Minibinder swaps against a Bacillota phage major capsid protein

The target was a phage major capsid protein from Bacillota.

Target sequence: MAFDNLKLEKGIYQDAAKEKKSFTEKLEEMDPTEQYKGTEHEGLDAFQRQLKRFDIKTAGSHSDVVSKFYQTYESTLLFPEHIDRTVREGIEEGNLLNQIVGTSTKIDAMQYTAVYGDTIDQEDIELTDIAEAAEFPETEIKLRNQNTKFYKRGRALKISYEALKLMKIDMFALHLRKMGVGIGKQQLRDALYTLIYGDGNKNAADILTVGKGPIGGTSGKLTYNEIVKFYMDFKQGYDVNTVLAPKDILTTILLMEEFKDPQAGFNFQKTGKMVNPIGSNWLRADIIEEGTIIGLDKKFCLEEVTVVNTMIEYDKIINRQVERAVISEIKGFNKIYKDSAKILKLK

Starting binder: SDEELERLMEENPELRELYDLIKRIYMRKGESKEEAEELAREMLRIMLELMKGKSPMESYRIMREMMDFLQRYGVDEAQFEADQAYDEFMDSR

This is the structural model for those sequences.
């Protein structure tokens, strides 16, 4: 079979990083999935075909043990990508970023910034030169072309190869997904921080309070009237298509006469989403302080900038130095338009 | 064998602890109690076979390390070292 003839080598990870692609995406160029249409391998991607080639069962309760990845040099090269894919699944499960980001950009951060952001009176340090094996410091990384603040979210694996190799792959995957969920929650916090407080360009979101100003009403109480007034405070040109609220707010709303569509309550319990009479998607986000609502126009609110991974951490995994490996993702957020998001507080 | 494994767990509280931890993880994943028990026994048998020839002290160290890893991620969903670095950075602005 064609996928049996691939030569796997570390250079694939290096080429992927330079091209802002994953290891899987590079394998797709070498072994396109479309050629398997109508065969028994239809529905598998190039990485999954390599797992099959080396007889590595990763899914299900009867998965192989981790040592199966280390049977040959070529099979070992699959392990960092397996880890990355599994953590990614957890990240996507753990956050709502795709519901609040209007633009997503990938960059190649092959340069590093030494110590830069230990002082707030320093201008943003351009990311001009990073040695190939450079380590990111524990401090903030600032990229040359923007005042974007980047956050590295992740954890060291903190397990020796001798212990890890005995573990079932599906059990290891459970913990990788939990790690990913937590990374995703942190990335959502970073995004919401930028949305609320701005990105340093005097673009913090306006705060409106029930019982005051244009909202009116009674402090601590939310009725349909306050919701309508909140929506109407947005300037012409913004569509409040997305609203984030914690459980207490969403519970209050589900009890309102204007929102008593039996299907709305059922869909919220199944999906965490509710369509209101005004046409916005209401999303549950319990990370938000009780009594607080965030309304936004997704198209004009946030840009997400993702720094592609480098070979350094994958090399540690390949060389069985697993306990030294850090599984992480680096993202920054820019607020596109100040007036695209506003905050409503009950009191 | 299952009987030999049960005897080992009776004689070795740490092995019983690992068995129970693995069982709990599979049950939280959605396996029935009976299936989780079978999977925990399978994992222990594989672990014991692969540790043949290792000293009792080395085997204990590896088993402890595995238990610590499994417990770390099963309990603390919100703990990420980057959280602390992030908060300190934001306070230092």
């Amino acid at each position: 079979m064609a996928f049996d003839n691939l030569k796997l080598e570390k250079g694939i990870y290096q080429d992927a990083a330079k091209e802002k692609k994953s290891f899987t995406e590079k394998l797709e160029e070498m072994d396109p999935t479309e050629q398997y249409k109508g065969t028994e391998h239809e529905g598998l991607d190039a990485f999954q075909r390599q797992l099959k080639r080396f007889d590595i069962k990763t899914a299900g309760s009867h998965s192989d043990v981790v040592s199966k990845f280390y049977q040959t040099y070529e099979s070992t090269l699959l392990f960092p990508e397996h880890i990355d894919r599994t953590v990614r699944e957890g990240i996507e499960e753990g956050n709502l970023l795709n519901q609040i980001v209007g633009t997503s950009t990938k960059i190649d951060a092959m340069q590093y910034t030494a110590v830069y952001g230990d002082t707030i009176d320093q201008e943003d340090i351009e990311l001009t030169d990073i040695a190939e094996a450079a380590e990111f410091p524990e401090t903030e990384i600032k990229l040359r072309n923007q005042n974007t603040k980047f956050y590295k979210r992740g954890r060291a694996l903190k397990i020796s190869y001798e212990a890890l190799k005995l573990m079932k792959i599906d059990m290891f995957a459970l913990h990788l997904r939990k790690m990913g969920v937590g990374i995703g929650k942190q990335q959502l916090r970073d995004a919401l921080y930028t949305l609320i407080y701005g990105d340093g360009n005097k673009n913090a979101a306006d705060i409106l309070t029930v019982g005051k100003g244009p909202i009116g009403g009674t402090s601590g109480k939310l009725t349909y009237n306050e919701i309508v007034k909140f929506y109407m405070d947005f300037k012409q040109g913004y569509d409040v298509n997305t609203v984030l609220a914690p459980k207490d707010i969403l519970t209050t709303i589900l009890l309102m006469e204007e929102f008593k569509d039996p299907q709305a309550g059922f869909n919220f319990q199944k999906t965490g989403k509710m369509v209101n009479p005004i046409g916005s998607n209401w999303l549950r986000a319990d990370i938000i302080e009780e009594g607080t609502i965030i309304g936004l126009d997704k198209k004009f609110c946030l840009e997400e900038v993702t720094v592609v991974n480098t070979m350094i951490e994958y090399d540690k995994i390949i060389n069985r130095q697993v306990e030294r490996a850090v599984i992480s993702e680096i993202k920054g957020f820019n607020k596109i338009y100040k007036d695209s998001a506003k905050i409503l507080k009950l009191k | 064998s299952d009987e030999e494994l049960e005897r080992l767990m009776e004689e070795n509280p740490e092995l019983r602890e690992l068995y129970d931890l693995i069982k709990r993880i599979y049950m939280r994943k959605g396996e029935s109690k009976e299936e989780a028990e079978e999977l925990a026994r399978e994992m222990l048998r594989i672990m014991l076979e692969l540790m043949k020839g290792k000293s009792p002290m080395e085997s204990y160290r590896i088993m402890r390390e595995m238990m610590d890893f499994l417990q770390r991620y099963g309990v603390d969903e919100a703990q990420f070292e980057a959280d602390q670095a992030y908060d300190e950075f934001m306070d230092s602005r």

All structures and effects on binding described here came from computation, and none was measured in an experiment.

Step 1. L70V and M90I were made in helix 4 of the starting binder, the first baseline. L70 had rested against target M167, M171 and H175, while M90 had no lasting contact. In this variant, the binder's predicted hold on the target was weaker, and the swaps were dropped. No reliable bound structure emerged, but valine may have been too short to reach the same surface, and it suits helices less well than leucine.

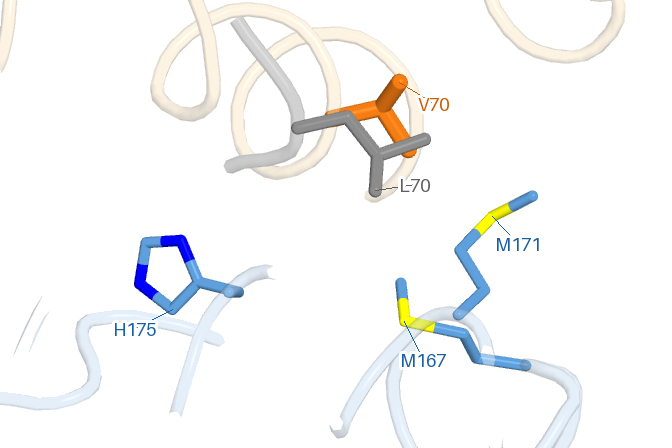
L70V beside target M167, M171 and H175, with the old side chain gray, the new one orange and the target's residues blue. In every panel, a dashed line is a polar contact in that particular model; the text counts only contacts that most of the models share.

Step 2. M66F and F69E also changed helix 4. M66 had touched target L166, and F69 had sat among I159, M167, F172 and H175. The variant's modelled grip was looser than before, so the baseline stayed. Its placement was uncertain, though putting a charge into that largely nonpolar patch was a plausible cost.

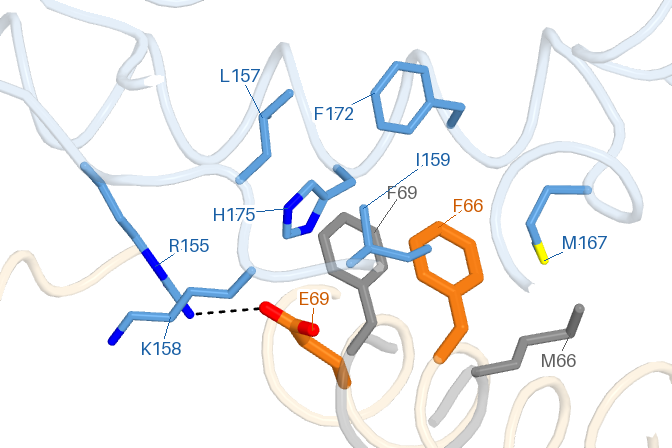
F69E and M66F with target I159, M167, F172 and H175.

Step 3. F69N replaced the same ring, alongside F80Y at a position without steady target contact. The variant showed much poorer predicted binding and was set aside. Its contacts could not be assigned with confidence. A small, polar asparagine probably could not cover the surface that phenylalanine had buried.

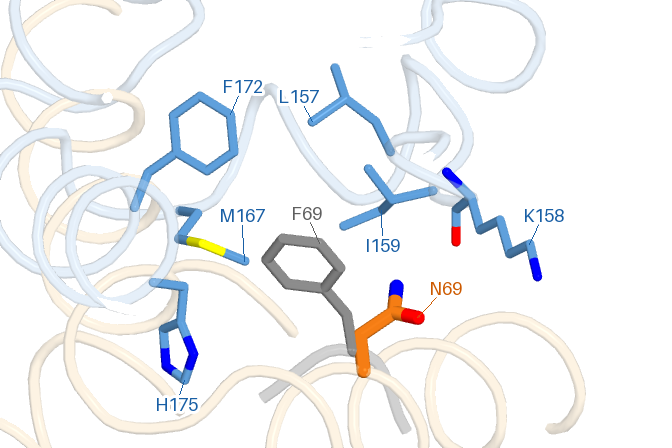
F69N laid onto the baseline's pose, near target I159, M167, F172 and H175.

Step 4. F69L put an aliphatic side chain at that position, and D83T changed a binder residue with no regular target partner. The binder's computed hold was far weaker, and neither swap was kept. The model settled on no dependable pose. If position 69 was responsible, hydrophobicity alone did not replace the ring's size and flat shape.

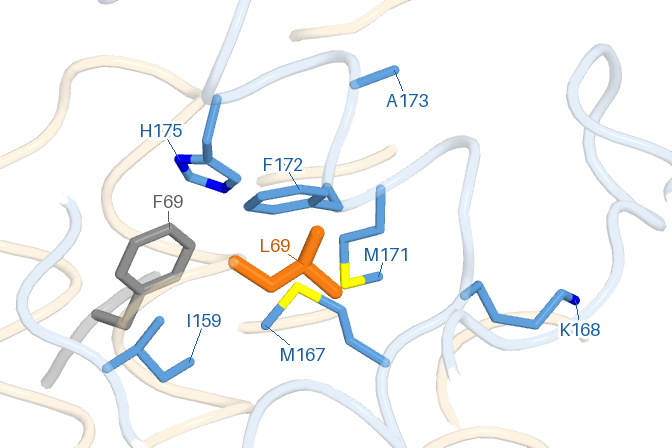
F69L superposed on the baseline's pose, among target I159, M167, F172 and H175.

Step 5. I25S in helix 2 was paired with M43Q in helix 3. I25 had only grazed target L174 and H175, whereas M43 had lain against M167, K168 and M171. The variant's predicted grip was far tighter, and it became the baseline. S25 hydrogen-bonded to target H175 and touched M171. Q43 stayed against target M167 and K168 and hydrogen-bonded to the backbone of L166 and K168. As the binder shifted, its I46 reached target K168, while its I62 and L70 left target E162 and M167, respectively. The new hydrogen bonds probably helped seat the helices, though neither swap was tested alone.

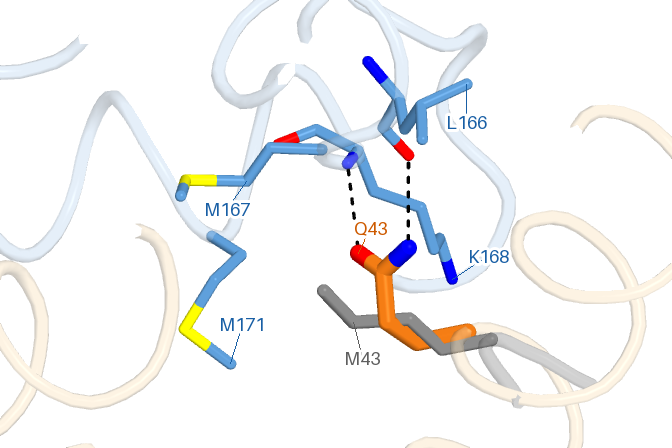
M43Q with target L166, M167, K168 and M171.

Step 6. Y26F and Q84N were made together. Y26, in helix 2, had hydrogen-bonded to target D170 and leaned on D170 and M171, while Q84 had just brushed R189. The variant showed poorer computed binding and was discarded. F26 kept only the contact with target M171, and in the altered pose binder S25 lost its bond to H175. The missing tyrosine hydroxyl, a good donor for an aspartate, was the likeliest cause.

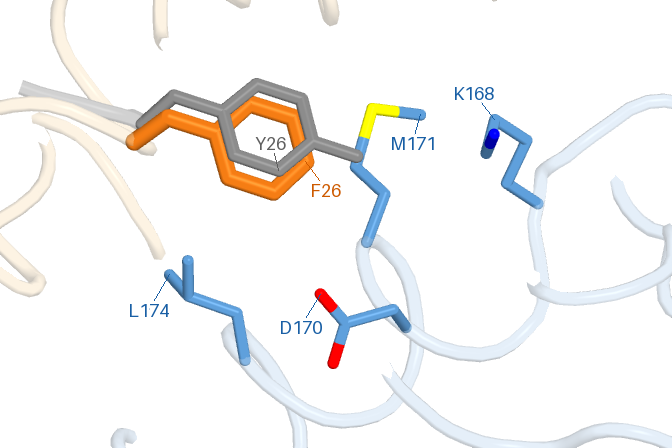
Y26F with target K168, D170, M171 and L174.

Step 7. K29D in helix 2 and Q79E in helix 4 added acidic side chains. In the baseline, K29 had rested on target L174, and Q79 had no stable contact. The binder's modelled hold was stronger, and both swaps were carried forward. D29 still touched target L174 and formed a salt bridge with R177, while E79 came just within reach of K185. The pose also moved, and binder K54 no longer sat close to the like-charged target K165. A less positive binder plausibly suited these basic residues better, but the share of each swap was unknown.

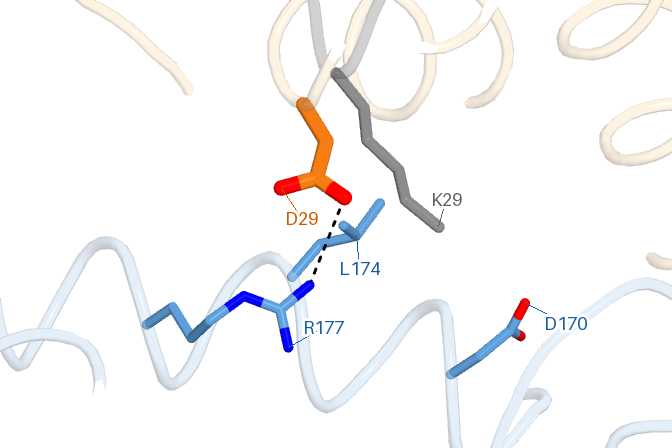
K29D with target D170, L174 and R177.

Step 8. F69I was combined with M90V. F69 had by then been touching target I159, M167, F172, H175 and M179, and M90 still lacked a steady partner. The variant's expected grip was looser, leaving the baseline in place. I69 reached only target I159 and H175, and V90 made no lasting contact. Binder I62 gained target L166 as the pose changed, but binder S25 lost its bond to H175 and L70 its packing there. Isoleucine apparently underfilled the site.

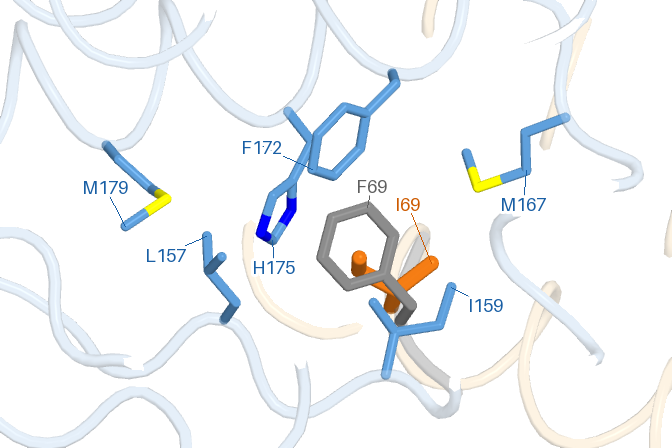
F69I with target I159, M167, F172, H175 and M179.

Step 9. Y26I was made with E42D in helix 3. Y26 had hydrogen-bonded to target D170 and also touched M171 and L174, while E42 had lain along K168 in a salt bridge. The variant showed much poorer predicted binding and was not kept. I26 retained target M171 and L174 but lost D170, and the shorter D42 kept the salt bridge without the packing. Binder Q43 and L70 both slipped off target M171. Losing the D170 bond along with nearby packing probably loosened this whole region.

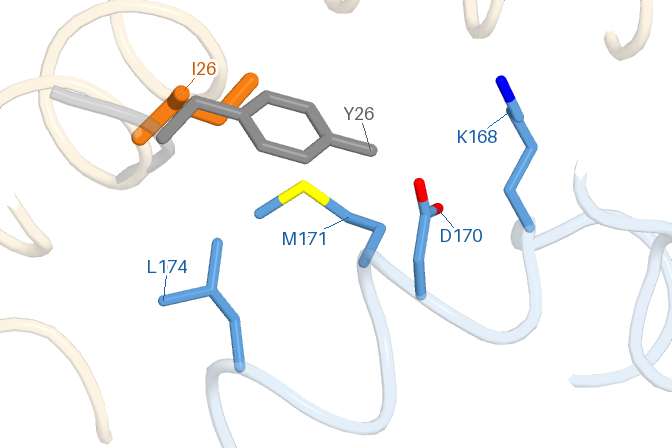
Y26I with target K168, D170, M171 and L174.

Step 10. M51K and F69Q replaced two nonpolar residues. M51, in helix 3, had touched target L166, and F69 had occupied the patch around I159 and F172. The binder's computed hold was far weaker, so the baseline stood. There was no trustworthy pose to inspect, but both swaps presented polar groups to hydrophobic surface, and either could have hurt.

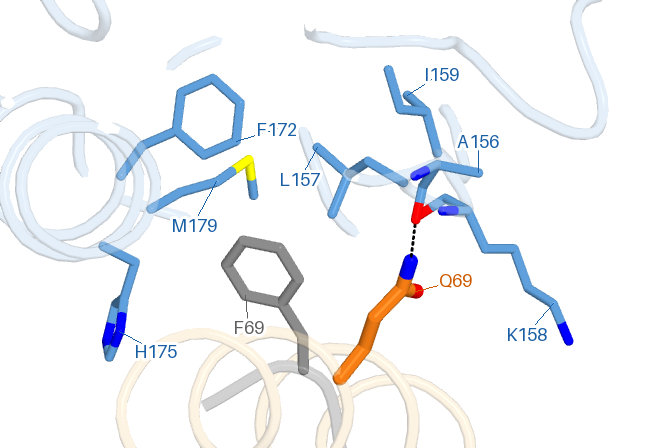
F69Q with target I159, F172, H175 and M179.

Step 11. M66F and F69L in effect moved the aromatic ring one turn along helix 4. M66 had contacted target L166 and M167, next to the patch beneath binder F69. The variant's predicted grip was far looser, and it was dropped. It could not be placed reliably, but a ring at 66 seemingly did not compensate for the one removed at 69.

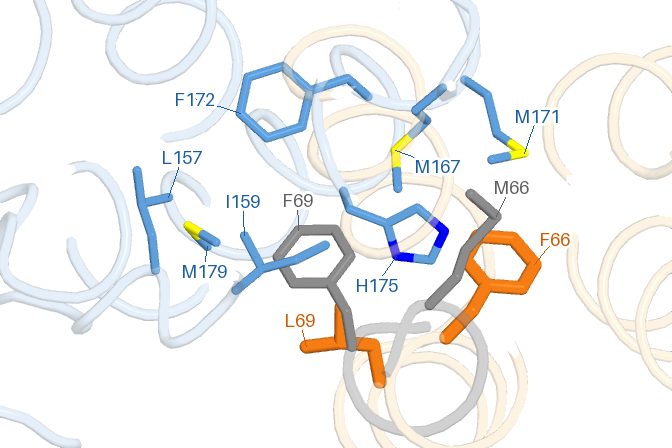
F69L and M66F laid onto the baseline's pose, near target I159, M167, M171, F172 and H175.

Step 12. Y26L was paired with M66F. Y26 had supplied the hydrogen bond to target D170, and M66 had covered L166 and M167. The variant showed much poorer modelled binding, and the baseline was retained. The bound arrangement remained unclear. Leucine could not have made tyrosine's hydrogen bond, and a rigid ring may have fitted badly in place of flexible methionine.

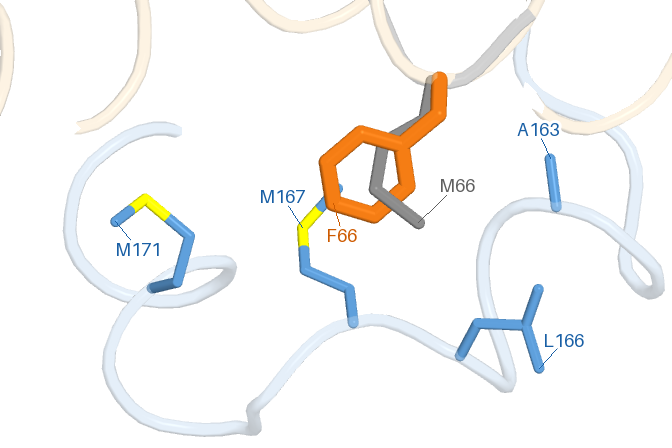
M66F with target A163, L166, M167 and M171.

Step 13. D29A and E42L removed the binder's acidic partners for target R177 and K168, respectively. The binder's predicted hold was essentially unchanged, and the swaps were not adopted. Both salt bridges disappeared, but in the shifted pose A29 still touched target L174 and L42 met S61. Either the bridges contributed little or the new packing offset their loss. This suggested that removing lysine in step 7 may have mattered more than adding aspartate.

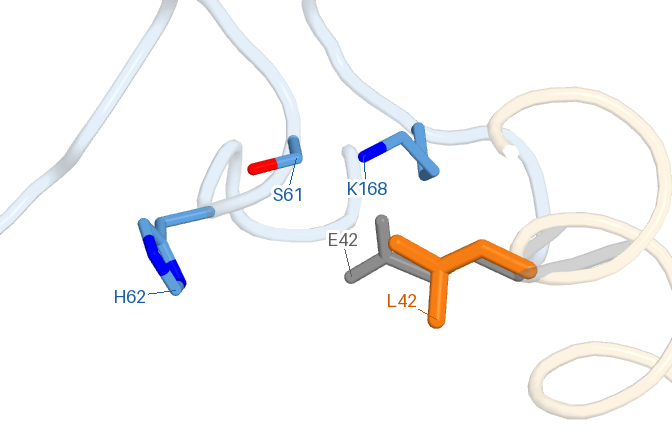
E42L with target S61, H62 and K168.

Step 14. L50Y in helix 3 and Y86W in helix 4 introduced larger side chains. L50 had touched target L166, and Y86 had no consistent contact. The variant's computed grip was tighter, making it the baseline. Y50 kept target L166 and added both packing and hydrogen bonds with E162 and K165. W86 lay against target K247 and R284. With the change in pose, binder I62 regained target E162 and binder M51 left L166. Tyrosine probably served nonpolar and polar neighbors at once, while tryptophan's broad ring could have suited the long basic side chains. Their contributions were not separated.

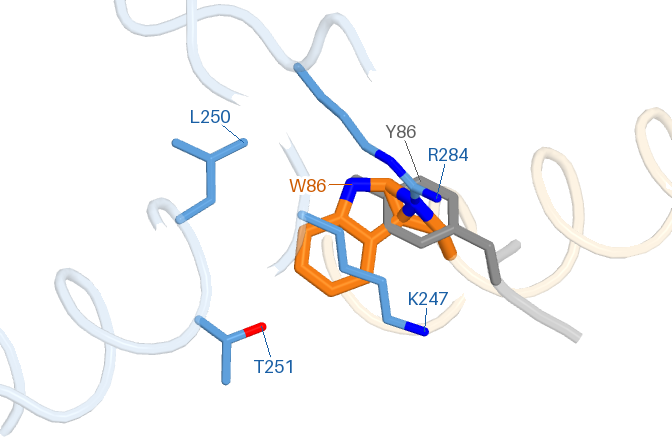
Y86W with target K247, L250, T251 and R284.

The best design came from step 14 and carried I25S, K29D, M43Q, L50Y, Q79E and Y86W. It was predicted to bind far better than the start, and its interface was modelled with confidence.

Final binder: SDEELERLMEENPELRELYDLIKRSYMRDGESKEEAEELAREQLRIMLEYMKGKSPMESYRIMREMMDFLQRYGVDEAEFEADQAWDEFMDSR

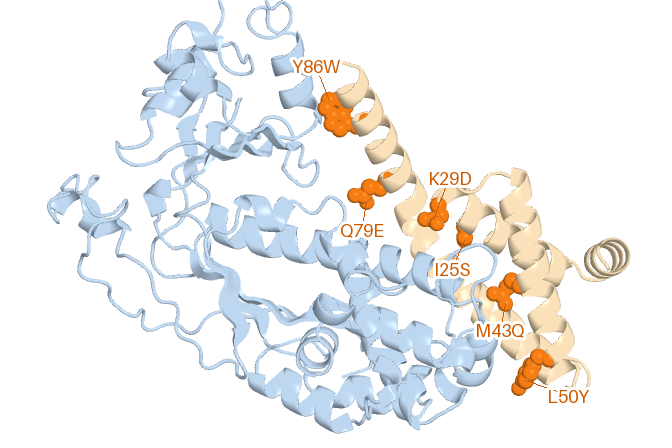
The whole final complex, with the target pale blue, the binder pale orange and the side chains that differ from the start as orange spheres.

Overall, the predictions favored a binder that covered the target's nonpolar surface at I159, L166, M167, M171, F172 and M179. Binder F69 appeared central, flanked by flexible M66 and by L70. Every variant that replaced one of these fared worse, even with another hydrophobic residue. Each carried a second swap, however, and M66 was changed only alongside F69 or Y26.

Around that core, the predictions favored hydrogen-bonding side chains: tyrosine at 26 for target D170, serine at 25 for H175, glutamine at 43 for the backbone of L166 and K168, and tyrosine at 50 for E162 and K165. Binder E65 and R72, never varied, bonded to the target loop from L157 to S160. Farther out, the favored design had tryptophan at 86 against target K247 and R284, and acidic residues facing R177 and K185, although the salt bridges from 29 and 42 seemed replaceable. The predictions argued against smaller or polar residues at 69, against losing the hydroxyl at 26 and, more tentatively, against positive charge beside the target's basic residues.